# Side-chain swaps in a minibinder against a peptidase M15A domain protein

The target was a peptidase M15A C-terminal domain-containing protein from Oxalobacteraceae.

Target sequence: MNLTKNFTLQELTASNWAARHGVDNTPPAVVLPELQRTAELLQRIRNYLTACAGIDTPLTDISGFRSIPVNRGIGSSDGSDHVRGCAADFKALRMTPYQVCQALLPKLDEFGIGQIINELTWVHVSTKMVAKPINRIITIDRHGTRAGILQVRP

Starting binder sequence: QQQQRRRRLLGGGLSEDELDELVLKELLKELTPAERKEVEAAQKAKKAVQGSNDQVEQFRAYEEMDRLWAKYSKKAQVAEKKALKLASKKAQ

Co-folded model of the target and the binder:
């Protein structure tokens, strides 16, 4: 099912962990409106990065919805926005996570990004805000959580 | 591959979950007694569904907390800044 031009329900609910462990990752109906919003966010991001680069810039390695057993299986807390269909992890072709996050900083409010994280090797975005108009802008690496979009430390 | 959010003992600093708890703690300091009671009741309800396998039940409890974060957004901004300072110091 296409949620947007470039993003499908199957793609936003795909999980290698779920496949390996025979665990269901089907979102319940109450989550579907949130997944639609997340897909629309990813579509805005993809379009923007393509425009900035002047070349088609698909998003890859997408992780969206996680059922409770999938989320626990990969070691994430029940509080993860992925459990509610409000978050996606992704990479962008030919861009580092740092570069993607930096490009998105001026667009957080316009795109409806409540949280953006420069994580180890991917970008995490969430539609949920801790408080409006604030956006959570952090970097997470092996040394922990830091404010801002920073280079990850070795 | 990138989906492996691994539950690890970090080399230092706070997890996302620990950061969220710290933000809530700082928020409660910014609230009046009546506002604190409201937020604490919702937090209690959220904690009661942690560990549940019921995805819809968890969704509903988090929805209520999201509403309260929006309701007290100015005070939550102050709390977020304080929590991030604390998290940043621990990461160093």
């Amino acid at each position: 099912m296409n949620l947007t031009k470039n993003f499908t329900l199957q793609e936003l609910t795909a999980s290698n962990w779920a496949a390996r462990h025979g665990v269901d990752n089907t979102p319940p109906a109450v989550v579907l409106p949130e997944l639609q919003r997340t897909a629309e966010l990813l579509q805005r991001i993809r379009n923007y990065l393509t425009a900035c680069a002047g070349i088609d810039t698909p998003l890859t390695d997408i992780s969206g919805f996680r059922s409770i057993p999938v989320n626990r299986g990969i070691g994430s807390s029940d509080g993860s926005d992925h459990v509610r269909g409000c978050a996606a992890d992704f990479k962008a072709l030919r861009m580092t996570p740092y570069q993607v996050c930096q490009a998105l900083l001026p667009k957080l409010d316009e795109f409806g990004i409540g949280q953006i994280i420069n994580e180890l090797t991917w970008v995490h975005v969430s539609t949920k805000m801790v408080a409006k108009p604030i956006n959570r802008i952090i970097t997470i690496d092996r040394h922990g959580t830091r404010a801002g979009i920073l280079q990850v430390r070795p | 591959q990138q989906q492996q959010r691994r539950r690890r003992l970090l080399g230092g600093g706070l997890s996302e979950d620990e950061l969220d708890e710290l933000v809530l703690k700082e928020l409660l300091k910014e609230l009046t007694p009546a506002e604190r009671k409201e937020v604490e009741a919702a937090q209690k309800a959220k904690k009661a569904v942690q560990g549940s396998n019921d995805q819809v039940e968890q969704f509903r409890a988090y929805e209520e907390m999201d509403r309260l974060w929006a309701k007290y957004s100015k005070k939550a901004q102050v709390a977020e800044k304080k929590a991030l300072k604390l998290a940043s110091k621990k990461a160093q």

All structures and binding outcomes described here were predicted by computation, and none was measured.

## 1. Val23 to Leu

Swapping Val23 to Leu in the binder's first helix left predicted binding about the same. Valine had grazed target Arg136, whereas the longer leucine rested against target Ala131. Binder Glu16 lost contact with target Ile117, as did binder Ser73 with target Lys132, so gains and losses may have cancelled. The starting design remained the baseline.

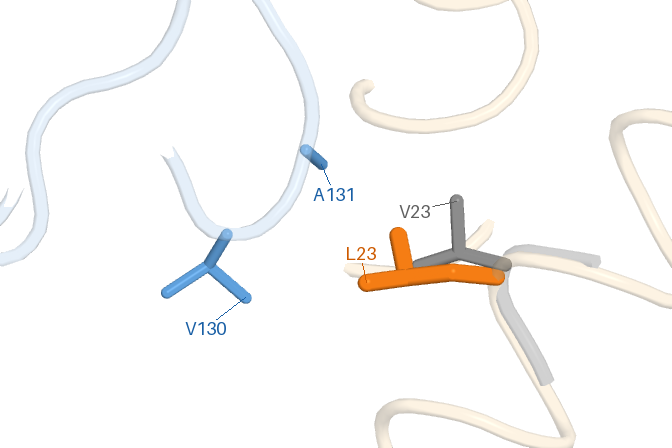
Val23 to Leu near target Val130 and Ala131, with the old binder laid onto the new pose, the old side chain gray, the new one orange and target residues blue. Only one of the repeated predictions is pictured each time, with dashes for its possible hydrogen bonds; only those that persist from model to model count as bonds in the text.

## 2. Ser15 to Thr and Glu16 to Leu

Two swaps at the entrance to helix 1, Ser15 to Thr and Glu16 to Leu, were together predicted to improve binding. Binder position 15 only brushed target Thr145 in either form. Glu16 had lain against target Ile117 and Ile140, while Leu16 made a hydrogen bond from its backbone to Thr145. Binder Leu14 also gained a backbone-to-backbone bond with that threonine.

Removing a charge beside two isoleucines may have helped, but neither swap was tested alone. Both entered the baseline.

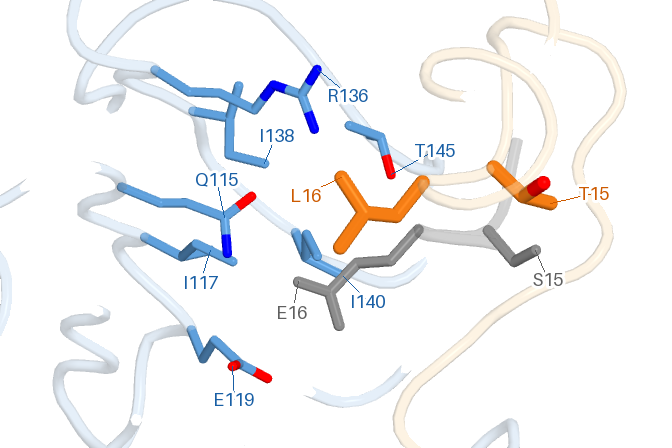
Ser15 to Thr and Glu16 to Leu, with target residues including Ile117, Ile140 and Thr145.

## 3. Ala70 to Gln

Ala70 to Gln, in helix 3, came out level with the baseline in the prediction. Alanine had no lasting contact with the target, while glutamine reached target Lys132 and hydrogen-bonded to the backbone of target Met129. The new bond may only have repaid the cost of ordering a flexible side chain and stripping its water. Alanine was retained.

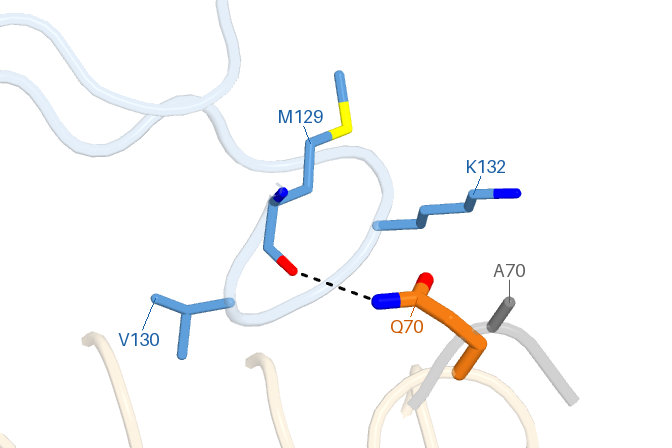
Ala70 to Gln beside target Met129, Val130 and Lys132.

## 4. Lys81 to Phe

The variant carrying Lys81 to Phe in helix 4 was expected to be a weaker binder. Lysine had leaned on target Ile134, but phenylalanine found no stable partner. The flexible hydrocarbon stem of lysine probably fitted this spot better than a rigid ring, despite the ring's greater hydrophobicity. The swap was dropped.

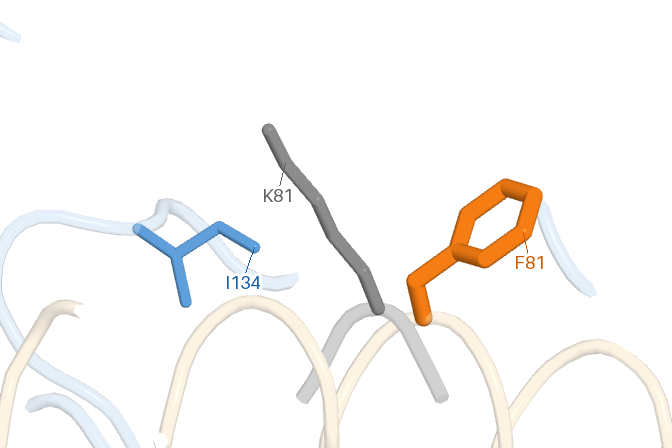
Lys81 to Phe, shown with target Ile134.

## 5. Arg60 to Val

Arg60 to Val, in helix 3, was predicted to boost binding. Arginine had only skimmed target Val30, and valine made no persistent contact, so the local contacts did not explain the gain. Farther away, binder Leu9 met target Arg142 and Gly144, and binder Gln2 exchanged hydrogen bonds to target Arg66 and Asp89 for one to target Ser63. Val60 was carried forward.

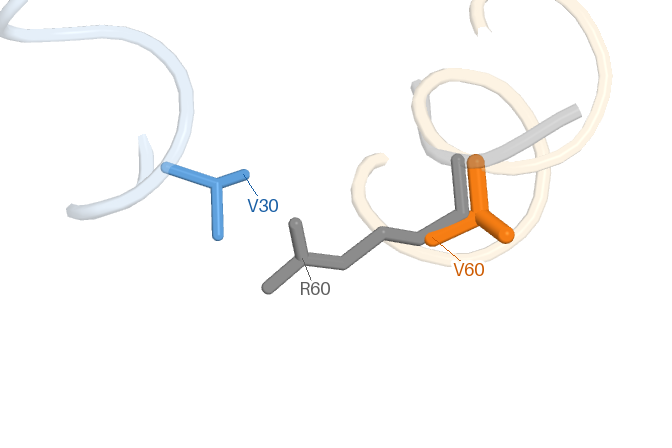
Arg60 to Val, shown with target Val30.

## 6. Leu19 to Phe

Changing Leu19 to Phe in helix 1 was predicted to impair binding. Both side chains lay against target Arg136, and the ring also reached target Thr145. However, binder Glu80 and Ser88 lost their respective contacts with target Ala131 and Arg146, suggesting that the extra bulk disturbed the seating of helix 4. The baseline kept leucine.

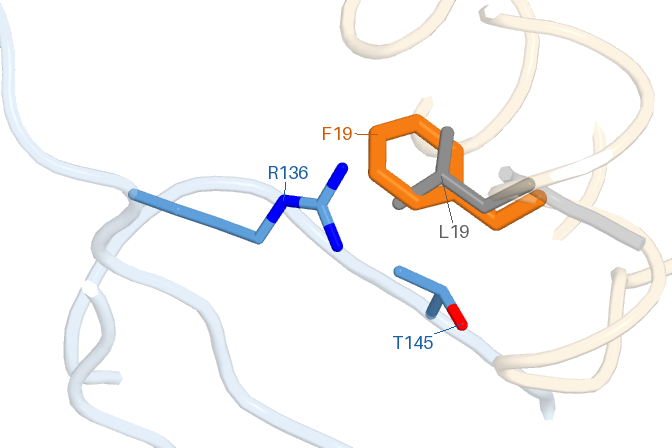
Leu19 to Phe beside target Arg136 and Thr145.

## 7. Gln2 to Glu

With Gln2 to Glu in the binder's N-terminal loop, the design came out far behind in the prediction. Glutamine had hydrogen-bonded to target Ser15 and Ser63 and touched target Arg66. Glutamate kept the Ser15 bond but otherwise turned to target Ile74 and the backbone of target Trp17.

Binder Leu9 lost its contacts with target Arg142 and Gly144, and binder Leu10 lost its backbone bond to Arg142. The new charge may have drawn the loop into a poorer arrangement, and the swap was discarded.

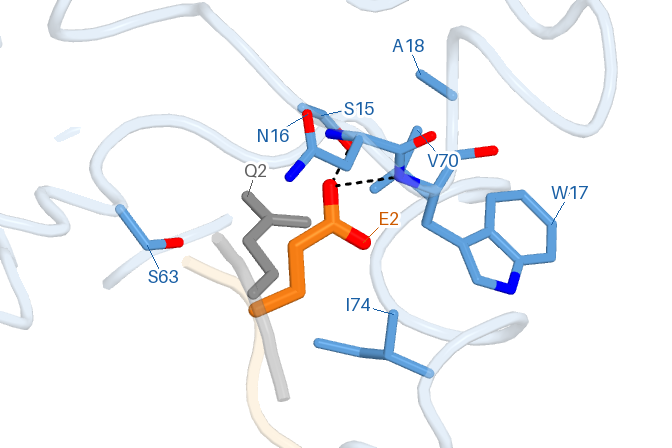
Gln2 to Glu, with target residues including Ser15, Trp17, Ser63 and Ile74.

## 8. Gln55 to Arg

Gln55 to Arg, early in helix 3, was predicted to diminish binding. Glutamine had nestled among target Pro28, Phe65, Ser67 and Ile68, bonding to the backbones of target Ile68 and Val83. Arginine kept only Pro28 from this set and bonded to the backbone of target Thr26 instead. The site appeared to suit a neutral amide, which can both donate and accept hydrogen bonds, better than a long cation. Gln55 stayed.

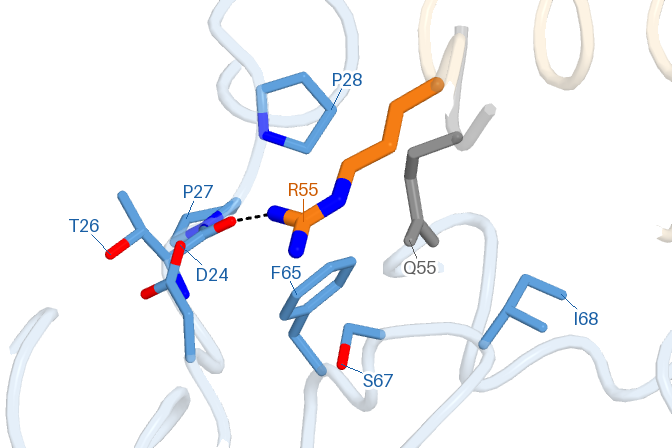
Gln55 to Arg, with target residues including Thr26, Pro28, Phe65 and Ile68.

## 9. Gln50 to Asp

A weaker binder was expected from Gln50 to Asp, in the loop before helix 3. The backbone of Gln50 had hydrogen-bonded to target Arg72. Aspartate lost that bond and placed its negative charge near target Asp78, making repulsion between the carboxylates a likely cause. The swap was not adopted.

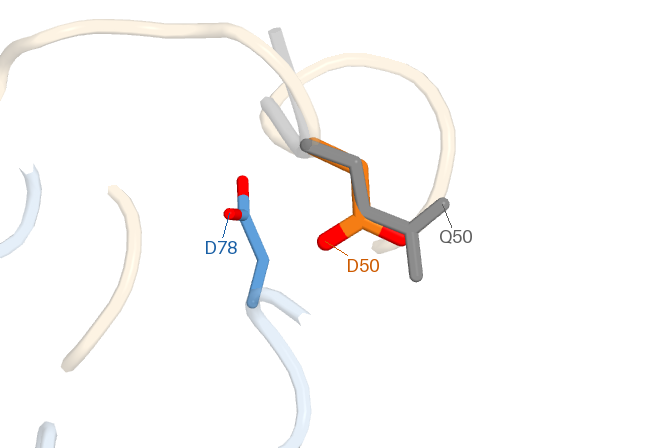
Gln50 to Asp beside target Asp78.

## 10. Gly11 to Ser

Gly11 to Ser, in the N-terminal loop, was predicted to impair binding severely. Glycine had made glancing contact with target Arg142, and serine added only a light touch on target His143. Binder Leu9, however, came away from Arg142. Glycine allows backbone angles that are costly for other residues, and the loop may have needed that freedom to lie along the target. Gly11 was kept.

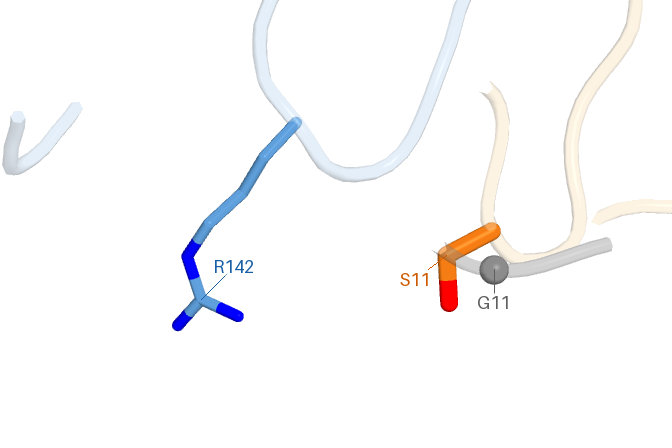
Gly11 to Ser near target Arg142.

## 11. Asp20 to Gln

The helix 1 swap Asp20 to Gln put the variant far behind in the prediction. Aspartate had formed a salt bridge with target Arg136, whereas glutamine merely grazed target Ala131. The binder also shifted on the target, with its Leu16 now meeting target Asn135. A polar link to Arg136 probably helped to fix the pose, and the longer side chain did not supply one. The baseline was unchanged.

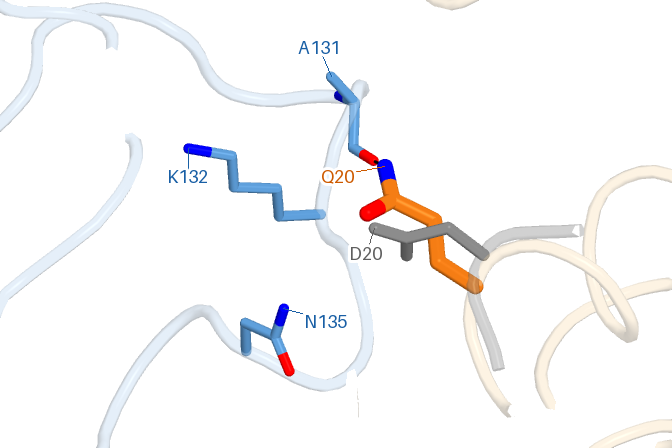
Asp20 to Gln near target Ala131, Lys132 and Asn135, with the old binder laid onto the new pose.

## 12. Trp69 to Phe

The variant with Trp69 to Phe in helix 3 was expected to be a stronger binder. Tryptophan had scarcely reached target Val130, while phenylalanine settled against it. The smaller, wholly nonpolar ring plausibly fitted the valine more closely. Binder Gln2 lost its bond to target Ser63 and its contact with target Arg66, suggesting that neither was essential. Phe69 joined the baseline.

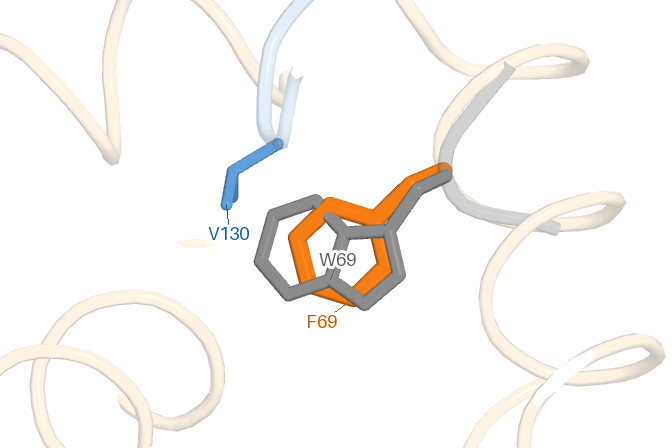
Trp69 to Phe beside target Val130.

## 13. Leu10 to Val

Leu10 to Val, in the N-terminal loop, made no clear difference to predicted binding. Both residues lay against target Arg142 and shared a backbone-to-backbone hydrogen bond with it, and valine also touched target His143. An interaction made through the main chain could explain the tolerance for a shorter side chain. Leucine stayed in place.

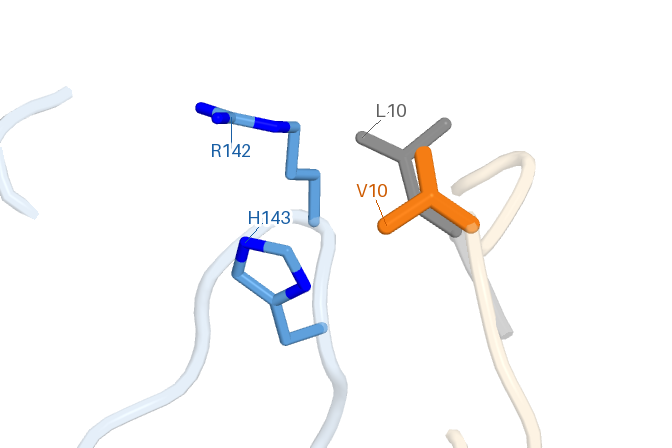
Leu10 to Val beside target Arg142 and His143.

## 14. Arg6 to His

Predicted binding held steady after the swap of Arg6 to His in the same loop. Arginine had brushed target Ile74 and Gly75, and histidine sat more firmly against Gly75. Neither the arginine's charge nor the closer contact seemed to count for much, and the baseline kept Arg6.

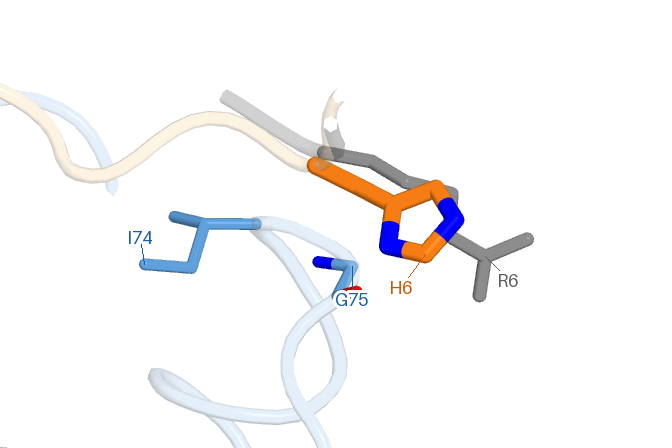
Arg6 to His near target Ile74 and Gly75.

## 15. Leu9 to Glu

Another loop variant, Leu9 to Glu, came out about even in the prediction. Leucine had rested on target Arg142, while glutamate made no lasting contact despite its complementary charge. This suggested that losing the Leu9 contact had not by itself caused the large setbacks in variants 7 and 10. The swap was not carried forward.

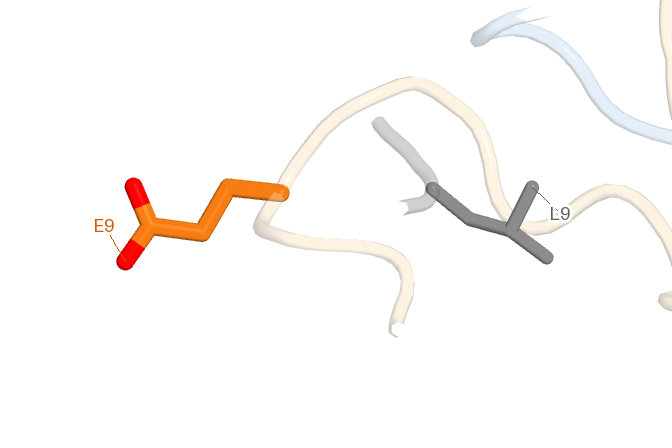
Leu9 to Glu, with the old binder laid onto the new pose and no target residue close enough to be drawn.

## 16. Asp20 to Asn

Asp20 to Asn, in helix 1, left predicted binding essentially unchanged. The salt bridge to target Arg136 became a hydrogen bond, and binder Leu16 lost contact with target Ile117. Asparagine is about as long as aspartate and kept the link that glutamine had lost, so reach and geometry appeared to matter more here than charge. Asp20 remained in the baseline.

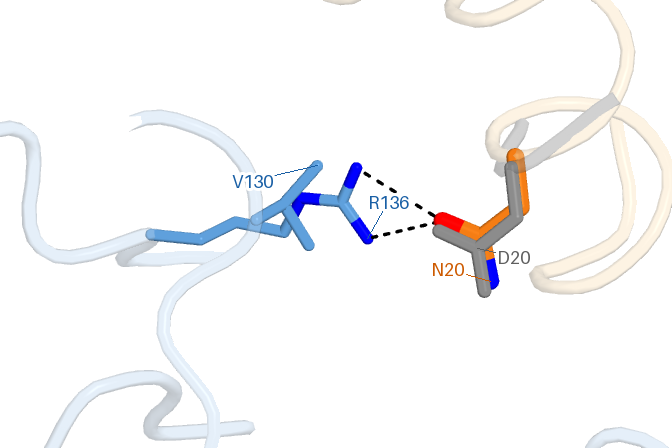
Asp20 to Asn, shown with target Val130 and Arg136.

## 17. Arg5 to His and Phe59 to Tyr

Combining Arg5 to His in the N-terminal loop with Phe59 to Tyr in helix 3 gave a variant predicted to bind about as well as the baseline. Arg5 had grazed target Ile74, whereas His5 formed a backbone-to-backbone bond with it and touched target Ser76. Tyr59 kept the ring's contacts with target Val30, Glu34 and Arg84 and added a hydrogen bond to Glu34, but lost target Val31. The effects of the two swaps could not be separated, and neither was kept.

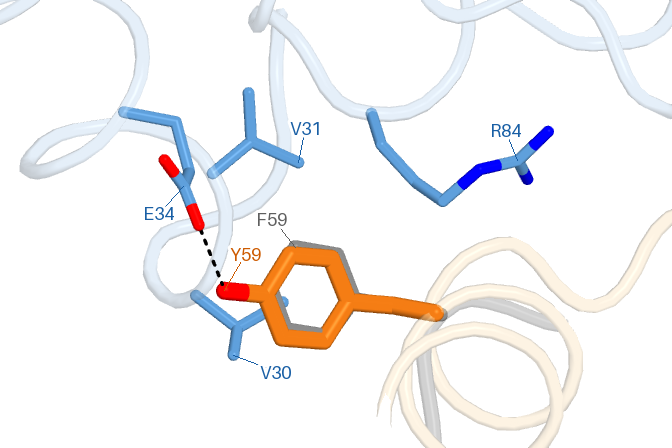
Phe59 to Tyr among target Val30, Val31, Glu34 and Arg84.

## The final design and what the predictions favored

The best design was variant 12, which carried Ser15 to Thr, Glu16 to Leu, Arg60 to Val and Trp69 to Phe. It came out far ahead of the starting design in the prediction, and its interface was modelled with confidence.

Final binder sequence: QQQQRRRRLLGGGLTLDELDELVLKELLKELTPAERKEVEAAQKAKKAVQGSNDQVEQFVAYEEMDRLFAKYSKKAQVAEKKALKLASKKAQ

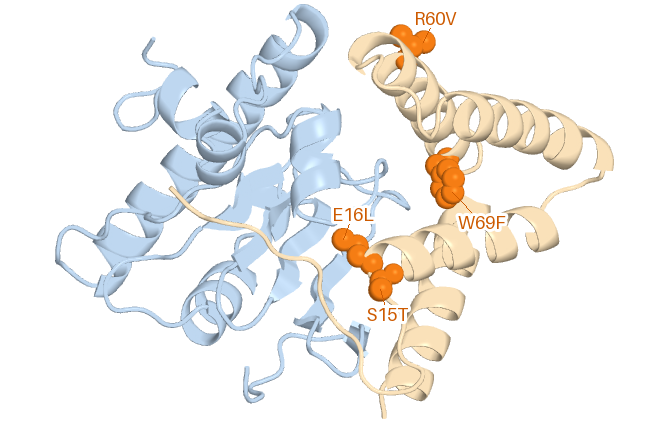
The whole final complex, with the target pale blue, the binder pale orange and the side chains that differ from the start as orange spheres.

In helix 1, the predictions favored a short polar side chain, Asp or Asn, at binder position 20 to engage target Arg136, with leucine preferred to phenylalanine at position 19. Binder Leu16, introduced together with Thr15, lay against target Ile117 and Ile140 in the final model. The preceding loop bonded to the backbones of target Arg142 and Thr145 through binder Leu10 and Leu14. It tolerated several swaps but fared best with glutamine at position 2 and glycine at position 11.

In helix 3, the predictions favored the amide of Gln55 for the backbones of target Ile68 and Val83, phenylalanine at position 69 against target Val130, and valine over arginine at position 60. An aromatic ring at position 59 met target Val30, Glu34 and Arg84. In helix 4, flexible Lys81 was preferred against target Ile134. The final model also had salt bridges from binder Asp66 to target Lys128 and from binder Glu80 to target Arg136, although neither position was varied.

The predictions disfavored negative charge at binder positions 2 and 50, phenylalanine at 19 and 81, longer side chains at 20 and 55, and serine in place of Gly11. They tended to reward side chains sized to their site, and an added contact alone was often not enough to improve predicted binding.